# Mutating a minibinder against a Hint domain protein

The target was a Hedgehog/Intein (Hint) domain-containing protein from Alphaproteobacteria.

Target sequence: MTNPFTNRVSSLSGPARDIAPVTPSDTADLPDAAIGLYVEAGGTVVLTTVRGQMRTVDVADFTILPVGVLRVHATGTTAAGIHAMVLA

Starting binder sequence: SIHELYLTYFGILLDLLKRAFRSSPKFAKVFNEVYGEEVGKGPTPFNYFVAYQKLRKFFDENREDLPKRKQESLENLLNYIRGEFEIFFALIQ

Computed backbone of the complex, before any changes:
């Protein structure tokens, strides 16, 4: 079963309905699962995908990362200005 | 409706572009002028698109004012937003 977020540049679940700043946390999931992240200041993002997998990705400034995300971890994350794009 | 969904979305995308245009005072000023002019007529997908086109043109003409890293990153964001407009216009034809 393929996660539709792993093979697409833009969201297949439709456009985001809201965007909210993320406080990275090692202990708390995002209030709502994100369909993508916006990253204003590039760096490393350590995240848990909607499939439950912990991933480390390097992103440039002003990146929209079209990946389903449950958590943005504090440990290892050096990127800043992270926002969750959500359907809720 | 698809129209209402994309209206909200384009508002979000333009807000992200606003944040990126804060890369310099000149870019921030132009963003506010173009956005105020075009979206001030009413927040419609067409008005968002005209604002986007003017901001893209300004970027193309003034990109050397930004550090090269910022130029590349901002161009990537502008291209992403263009793609989203293209999807919307394809959907409503």
């Amino acid at each position: 079963m393929t996660n539709p977020f792993t093979n697409r540049v833009s969201s297949l679940s439709g456009p985001a309905r809201d965007i909210a700043p993320v406080t990275p946390s090692d202990t708390a999931d995002l209030p709502d699962a994100a369909i993508g992240l916006y990253v204003e200041a590039g760096g490393t993002v350590v995240l848990t995908t909607v499939r439950g997998q912990m991933r480390t990705v390097d992103v440039a400034d002003f990146t929209i990362l079209p990946v389903g995300v449950l958590r943005v971890h504090a440990t290892g994350t050096t990127a800043a200005g992270i926002h969750a794009m959500v359907l809720a | 409706s698809i129209h209402e969904l994309y209206l909200t979305y384009f508002g979000i995308l333009l807000d992200l572009l606003k944040r990126a245009f804060r890369s310099s005072p000149k870019f921030a000023k132009v963003f506010n002028e173009v956005y105020g002019e075009e979206v001030g007529k009413g927040p419609t997908p067409f008005n968002y698109f005209v604002a986007y086109q003017k901001l893209r043109k300004f970027f193309d003409e003034n990109r050397e004012d930004l550090p090269k890293r910022k130029q590349e990153s901002l161009e990537n964001l502008l291209n992403y937003i263009r793609g989203e407009f293209e999807i919307f216009f394809a959907l409503i034809q």

Every structure and every effect on binding described here came from computation, and none was measured in an experiment.

## 1. I12M

The mutation I12M, in helix 1 of the binder, was predicted to diminish binding. I12 had rested against the target's strand residues D18 and I19, and methionine kept both while also reaching R17. The extra reach brought no benefit, perhaps because a long, flexible side chain costs more to hold in place. The starting design remained the current lead.

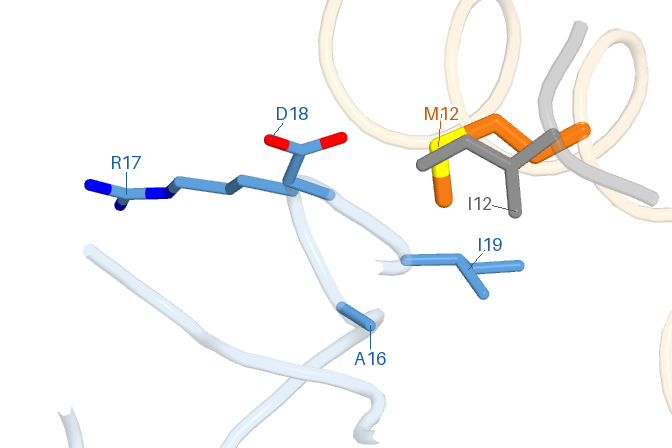
I12M beside target residues A16, R17, D18 and I19, with the old side chain in gray, the new one in orange and the target's residues in blue. The close-ups each come from a single predicted structure, whose polar contacts are dashed; only those that persist from model to model count as bonds in the text.

## 2. R19V

With R19V in helix 1, the modelled interface deteriorated sharply. The binder's R19 had formed a salt bridge with target E40, which a short, uncharged valine cannot make. The variant could not be placed reliably on the target, however, so whether the missing bridge caused the decline was unclear.

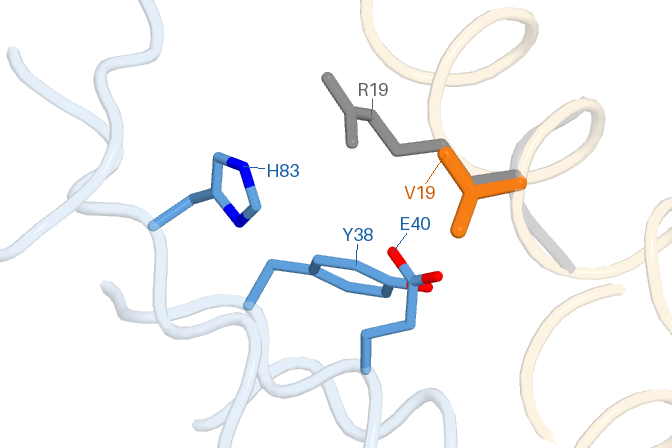
R19V, with the variant laid onto the earlier design's pose, near target Y38, E40 and H83.

## 3. A20L

A20L, one position further along, was predicted to destabilize the complex severely. The alanine's methyl group had sat against target F62, and the leucine variant had no dependable binding mode. The space beside that ring was probably too tight for a larger side chain.

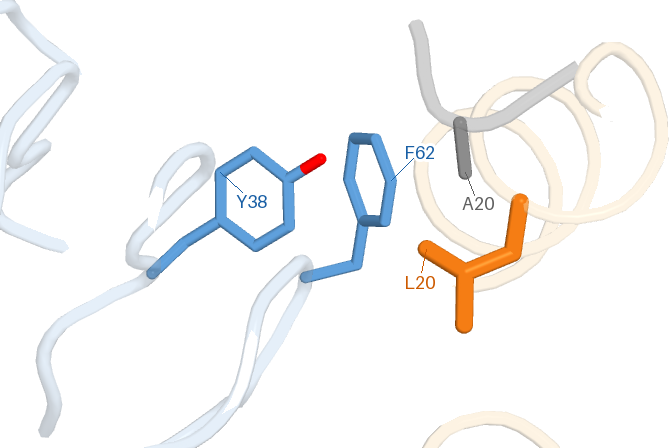
A20L with target Y38 and F62.

## 4. L13F

The helix 1 mutation L13F was expected to hurt. Leucine had only grazed target I64, whereas phenylalanine packed against it. Closer hydrophobic contact would ordinarily be welcome, so the contacts did not explain the loss, and L13 stayed.

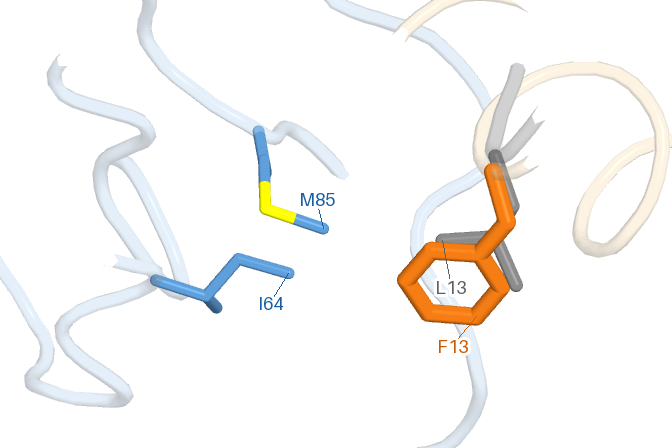
L13F near target I64 and M85.

## 5. L16W

Predicted binding diminished greatly with L16W. The binder's L16 had projected from helix 1 into a hydrophobic patch formed by target I19, Y38 and I64. No trustworthy arrangement emerged for tryptophan, which suggested that its bulky double ring did not fit there.

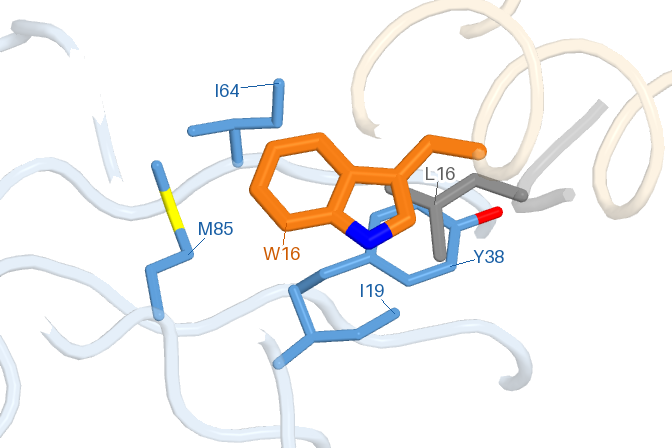
L16W among target I19, Y38, I64 and M85.

## 6. I12V and L16I

Together, I12V and L16I were predicted to boost binding. The smaller V12 kept its contact with target D18 but let go of I19. I16 held leucine's partners, target I19, Y38 and I64, and added M85. Elsewhere, binder R19 came to lie against target Y38, and binder S73 lost touch with target F62.

Isoleucine, which branches closer to the backbone, may have matched the hydrophobic patch better, although this variant could not apportion credit between the mutations. Both were carried forward in the current lead.

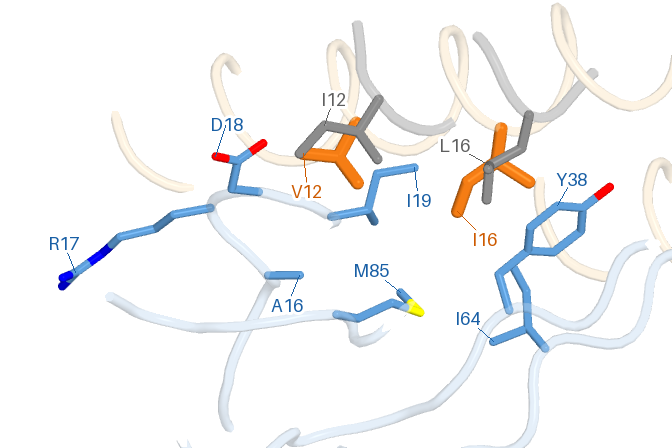
L16I and I12V with target A16 through I19, Y38, I64 and M85.

## 7. Y6I and R19I

Pairing Y6I with R19I in helix 1 was predicted to destabilize the complex. Y6 had leaned on the target's loop residue P15, whereas I6 found no lasting partner, and binder L5 also lost P15. In the current lead, R19 lay along target Y38 and hydrogen-bonded to H83. Isoleucine touched Y38, E40 and H83 but could offer no such bond, while binder L77 gained contact with target Y38.

Either the uncovered proline or a nonpolar group beside polar residues could have been responsible. Neither mutation was kept.

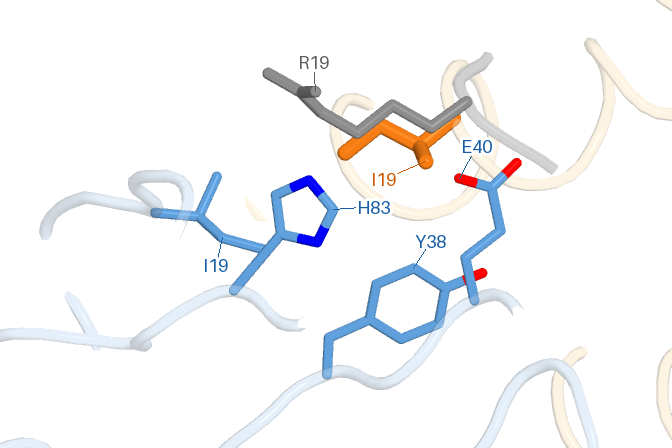
R19I near target I19, Y38, E40 and H83.

## 8. R82E

R82E, a charge reversal in helix 4, was expected to hurt binding. Neither side chain made persistent contact with the target, so the contacts offered no explanation. An effect on the binder's own fold or on longer-range electrostatics was possible, and R82 was retained.

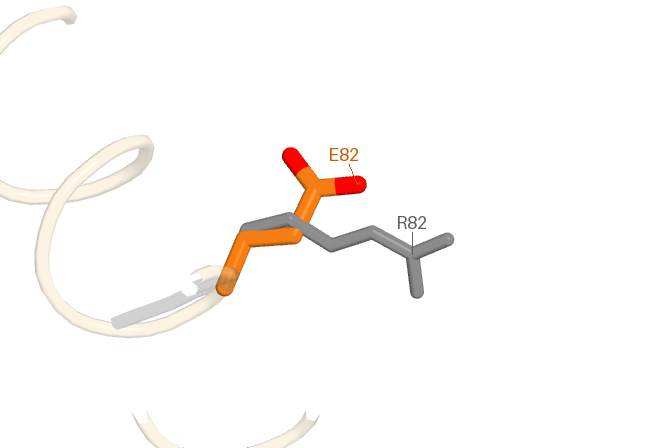
R82E, with no target residue close enough to be drawn.

## 9. R19S and R69H

The combination of R19S and R69H left predicted binding about the same. S19 touched target Y38 and hydrogen-bonded to it, in place of arginine's bond to H83. In helix 4, R69 had formed a salt bridge with target D61, which histidine merely brushed.

Both arginines could apparently be spared in this combination, though a gain at one site might have masked a loss at the other. The current lead was unchanged.

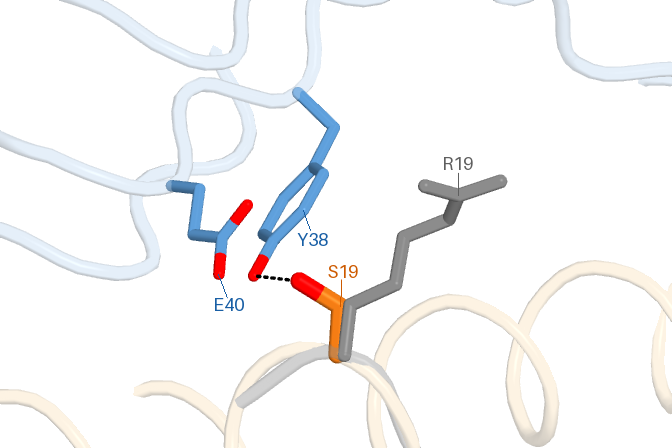
R19S, with the old binder laid onto the new pose, beside target Y38 and E40.

## 10. S23M

With S23M in helix 1, the modelled interface neither improved nor deteriorated appreciably. Serine had scarcely reached target F62, while methionine settled against it. Binder S73 also regained F62, and binder R19 left target Y38. Methionine's flexibility may have offset the added packing, and the mutation was not adopted.

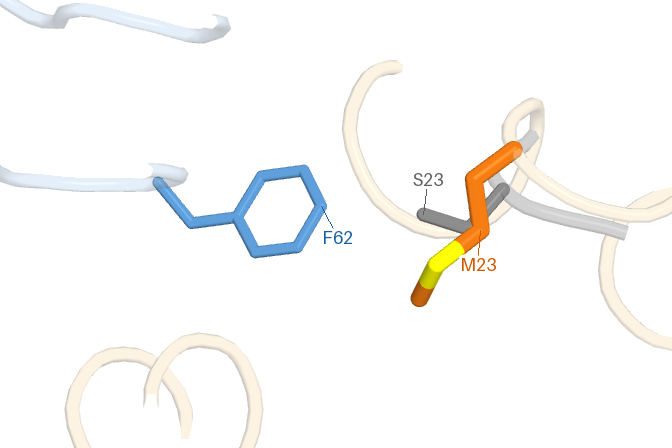
S23M beside target F62.

## 11. S23V

At the same position, S23V was predicted to stabilize the complex. Valine also turned serine's marginal contact with target F62 into real packing, while binder R19 traded its contact with target Y38 for a salt bridge to E40.

Since methionine had reached the same ring without benefit, the advantage plausibly lay in a compact hydrophobic group with little motion to lose on binding. This variant became the current lead.

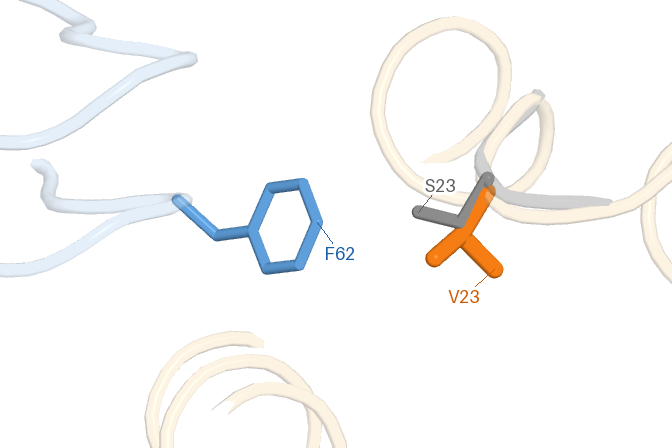
S23V, with the old binder laid onto the new pose, next to target F62.

## 12. V12L and L77W

Introducing V12L and L77W together was predicted to diminish binding drastically. In the current lead, V12 lay against target R17, D18 and I19, and L77 in helix 4 spanned target F62 and I64. The variant yielded no credible bound structure. Both mutations enlarged side chains already in contact with the target, so crowding was a reasonable guess, but it could not be assigned to either site.

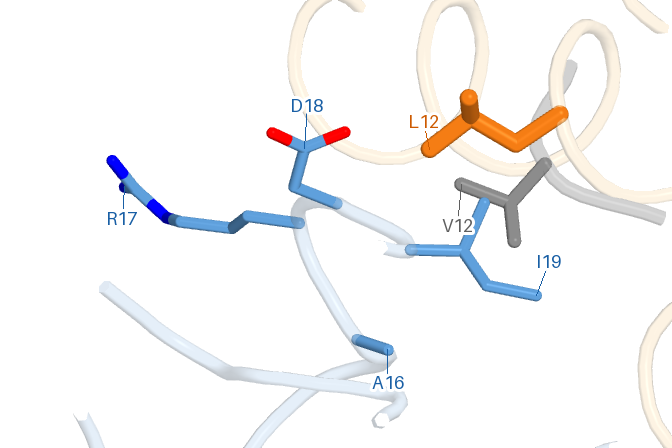
V12L with target A16, R17, D18 and I19.

## 13. Y9E

The modelled interface deteriorated markedly with Y9E in helix 1. Tyrosine had covered the target's loop residues P15 and A16, and glutamate retained only P15. Aromatic rings stack well on proline, so the loss probably came from replacing a broad, flat surface with a charge against two nonpolar residues. Y9 stayed.

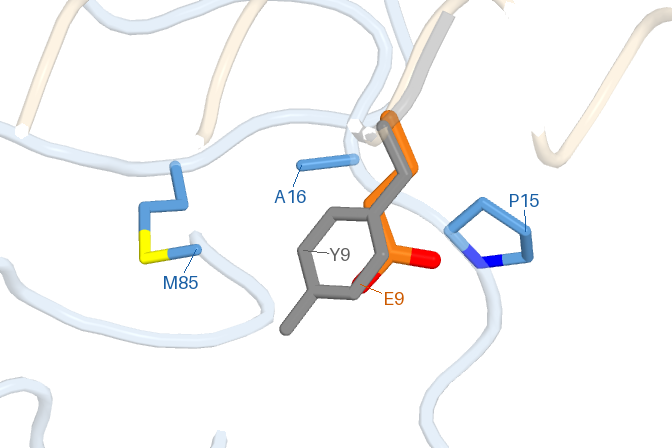
Y9E near target P15, A16 and M85.

## 14. S73G

S73G, in helix 4, was expected to help. Serine had pressed against target D61, whereas glycine only skimmed D61 and F62, and the salt bridge from binder R19 to target E40 disappeared.

These thinner contacts did not account for the gain, and glycine usually weakens a helix. Removing the side chain may have eased a tight approach to the target. S73G joined the current lead.

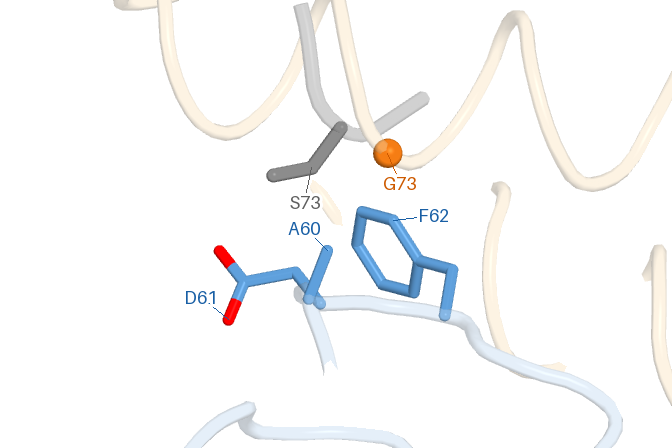
S73G beside target A60, D61 and F62.

## 15. F49Y

F49Y was predicted to make essentially no difference to binding. This helix 3 position had no sustained contact with the target before or after the hydroxyl was added, consistent with the neutral outcome. The current lead kept F49.

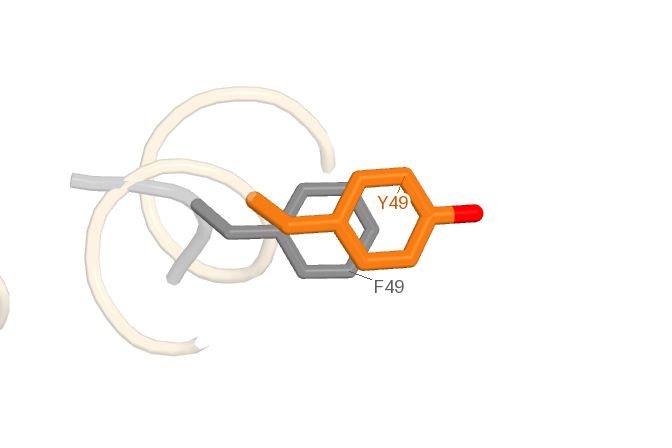
F49Y, with no target residue near enough to be shown.

## 16. I16L

Restoring leucine through I16L was predicted to destabilize the complex. In the current lead, I16 contacted target I19, Y38 and M85. Leucine touched these and I64 as well, and the salt bridge between binder R19 and target E40 returned.

The added contacts would have suggested the opposite outcome, so shape may have mattered more than reach. This variant isolated position 16 and supported isoleucine there, leaving the separate value of V12 unresolved.

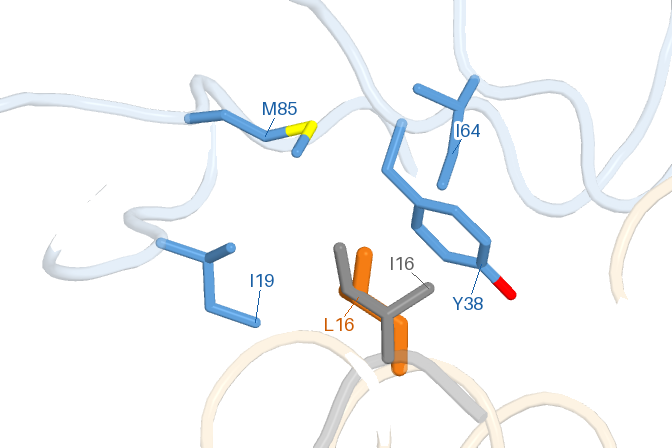
I16L among target I19, Y38, I64 and M85.

## The resulting design

The best design overall was variant 14, carrying I12V, L16I, S23V and S73G. It was predicted to bind far better than the starting design, and its interface was modelled with confidence.

Final binder sequence: SIHELYLTYFGVLLDILKRAFRVSPKFAKVFNEVYGEEVGKGPTPFNYFVAYQKLRKFFDENREDLPKRKQEGLENLLNYIRGEFEIFFALIQ

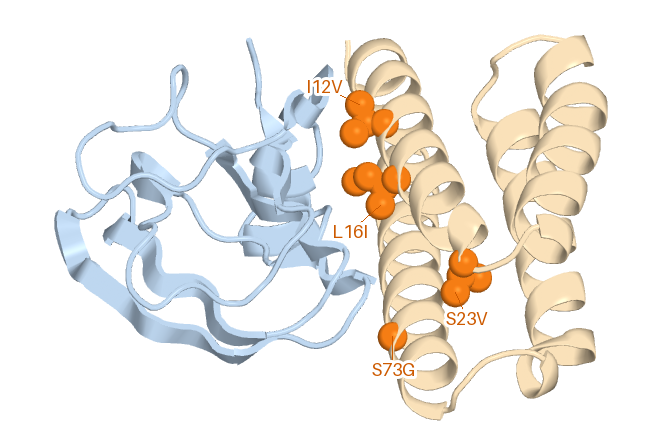
The whole final complex, with the target in pale blue, the binder in pale orange and the side chains that differ from the start as orange spheres.

## What this target wants from a binder

The predictions favored a largely hydrophobic face built from helices 1 and 4. On helix 1, they preferred tyrosine to glutamate at position 9, over the target's G14 to A16 loop, and isoleucine to leucine at 16, against target I19, Y38 and M85. Valine was accommodated at 12, beside target R17 and D18, with binder L5 and T8 adding contacts to P15 and R17, respectively.

Target F62 was best served by a small alanine at binder position 20 and a compact valine at 23, with glycine nearby at 73. Binder L74, L77 and Y80 covered the target's F62 and I64 surface, though none was varied alone. Binder R69 and K70 supplied positive charge to target D61, but the R69 bridge appeared dispensable in one paired variant. At binder position 19, designs with polar arginine or serine fared better than those with valine or isoleucine, and a salt bridge to target E40 was not required.

The predictions argued against extra bulk at binder positions 12, 13, 16 and 20, and against glutamate at 9 or 82. Overall, they favored compact side chains that fitted the surface over ones that simply touched more of it.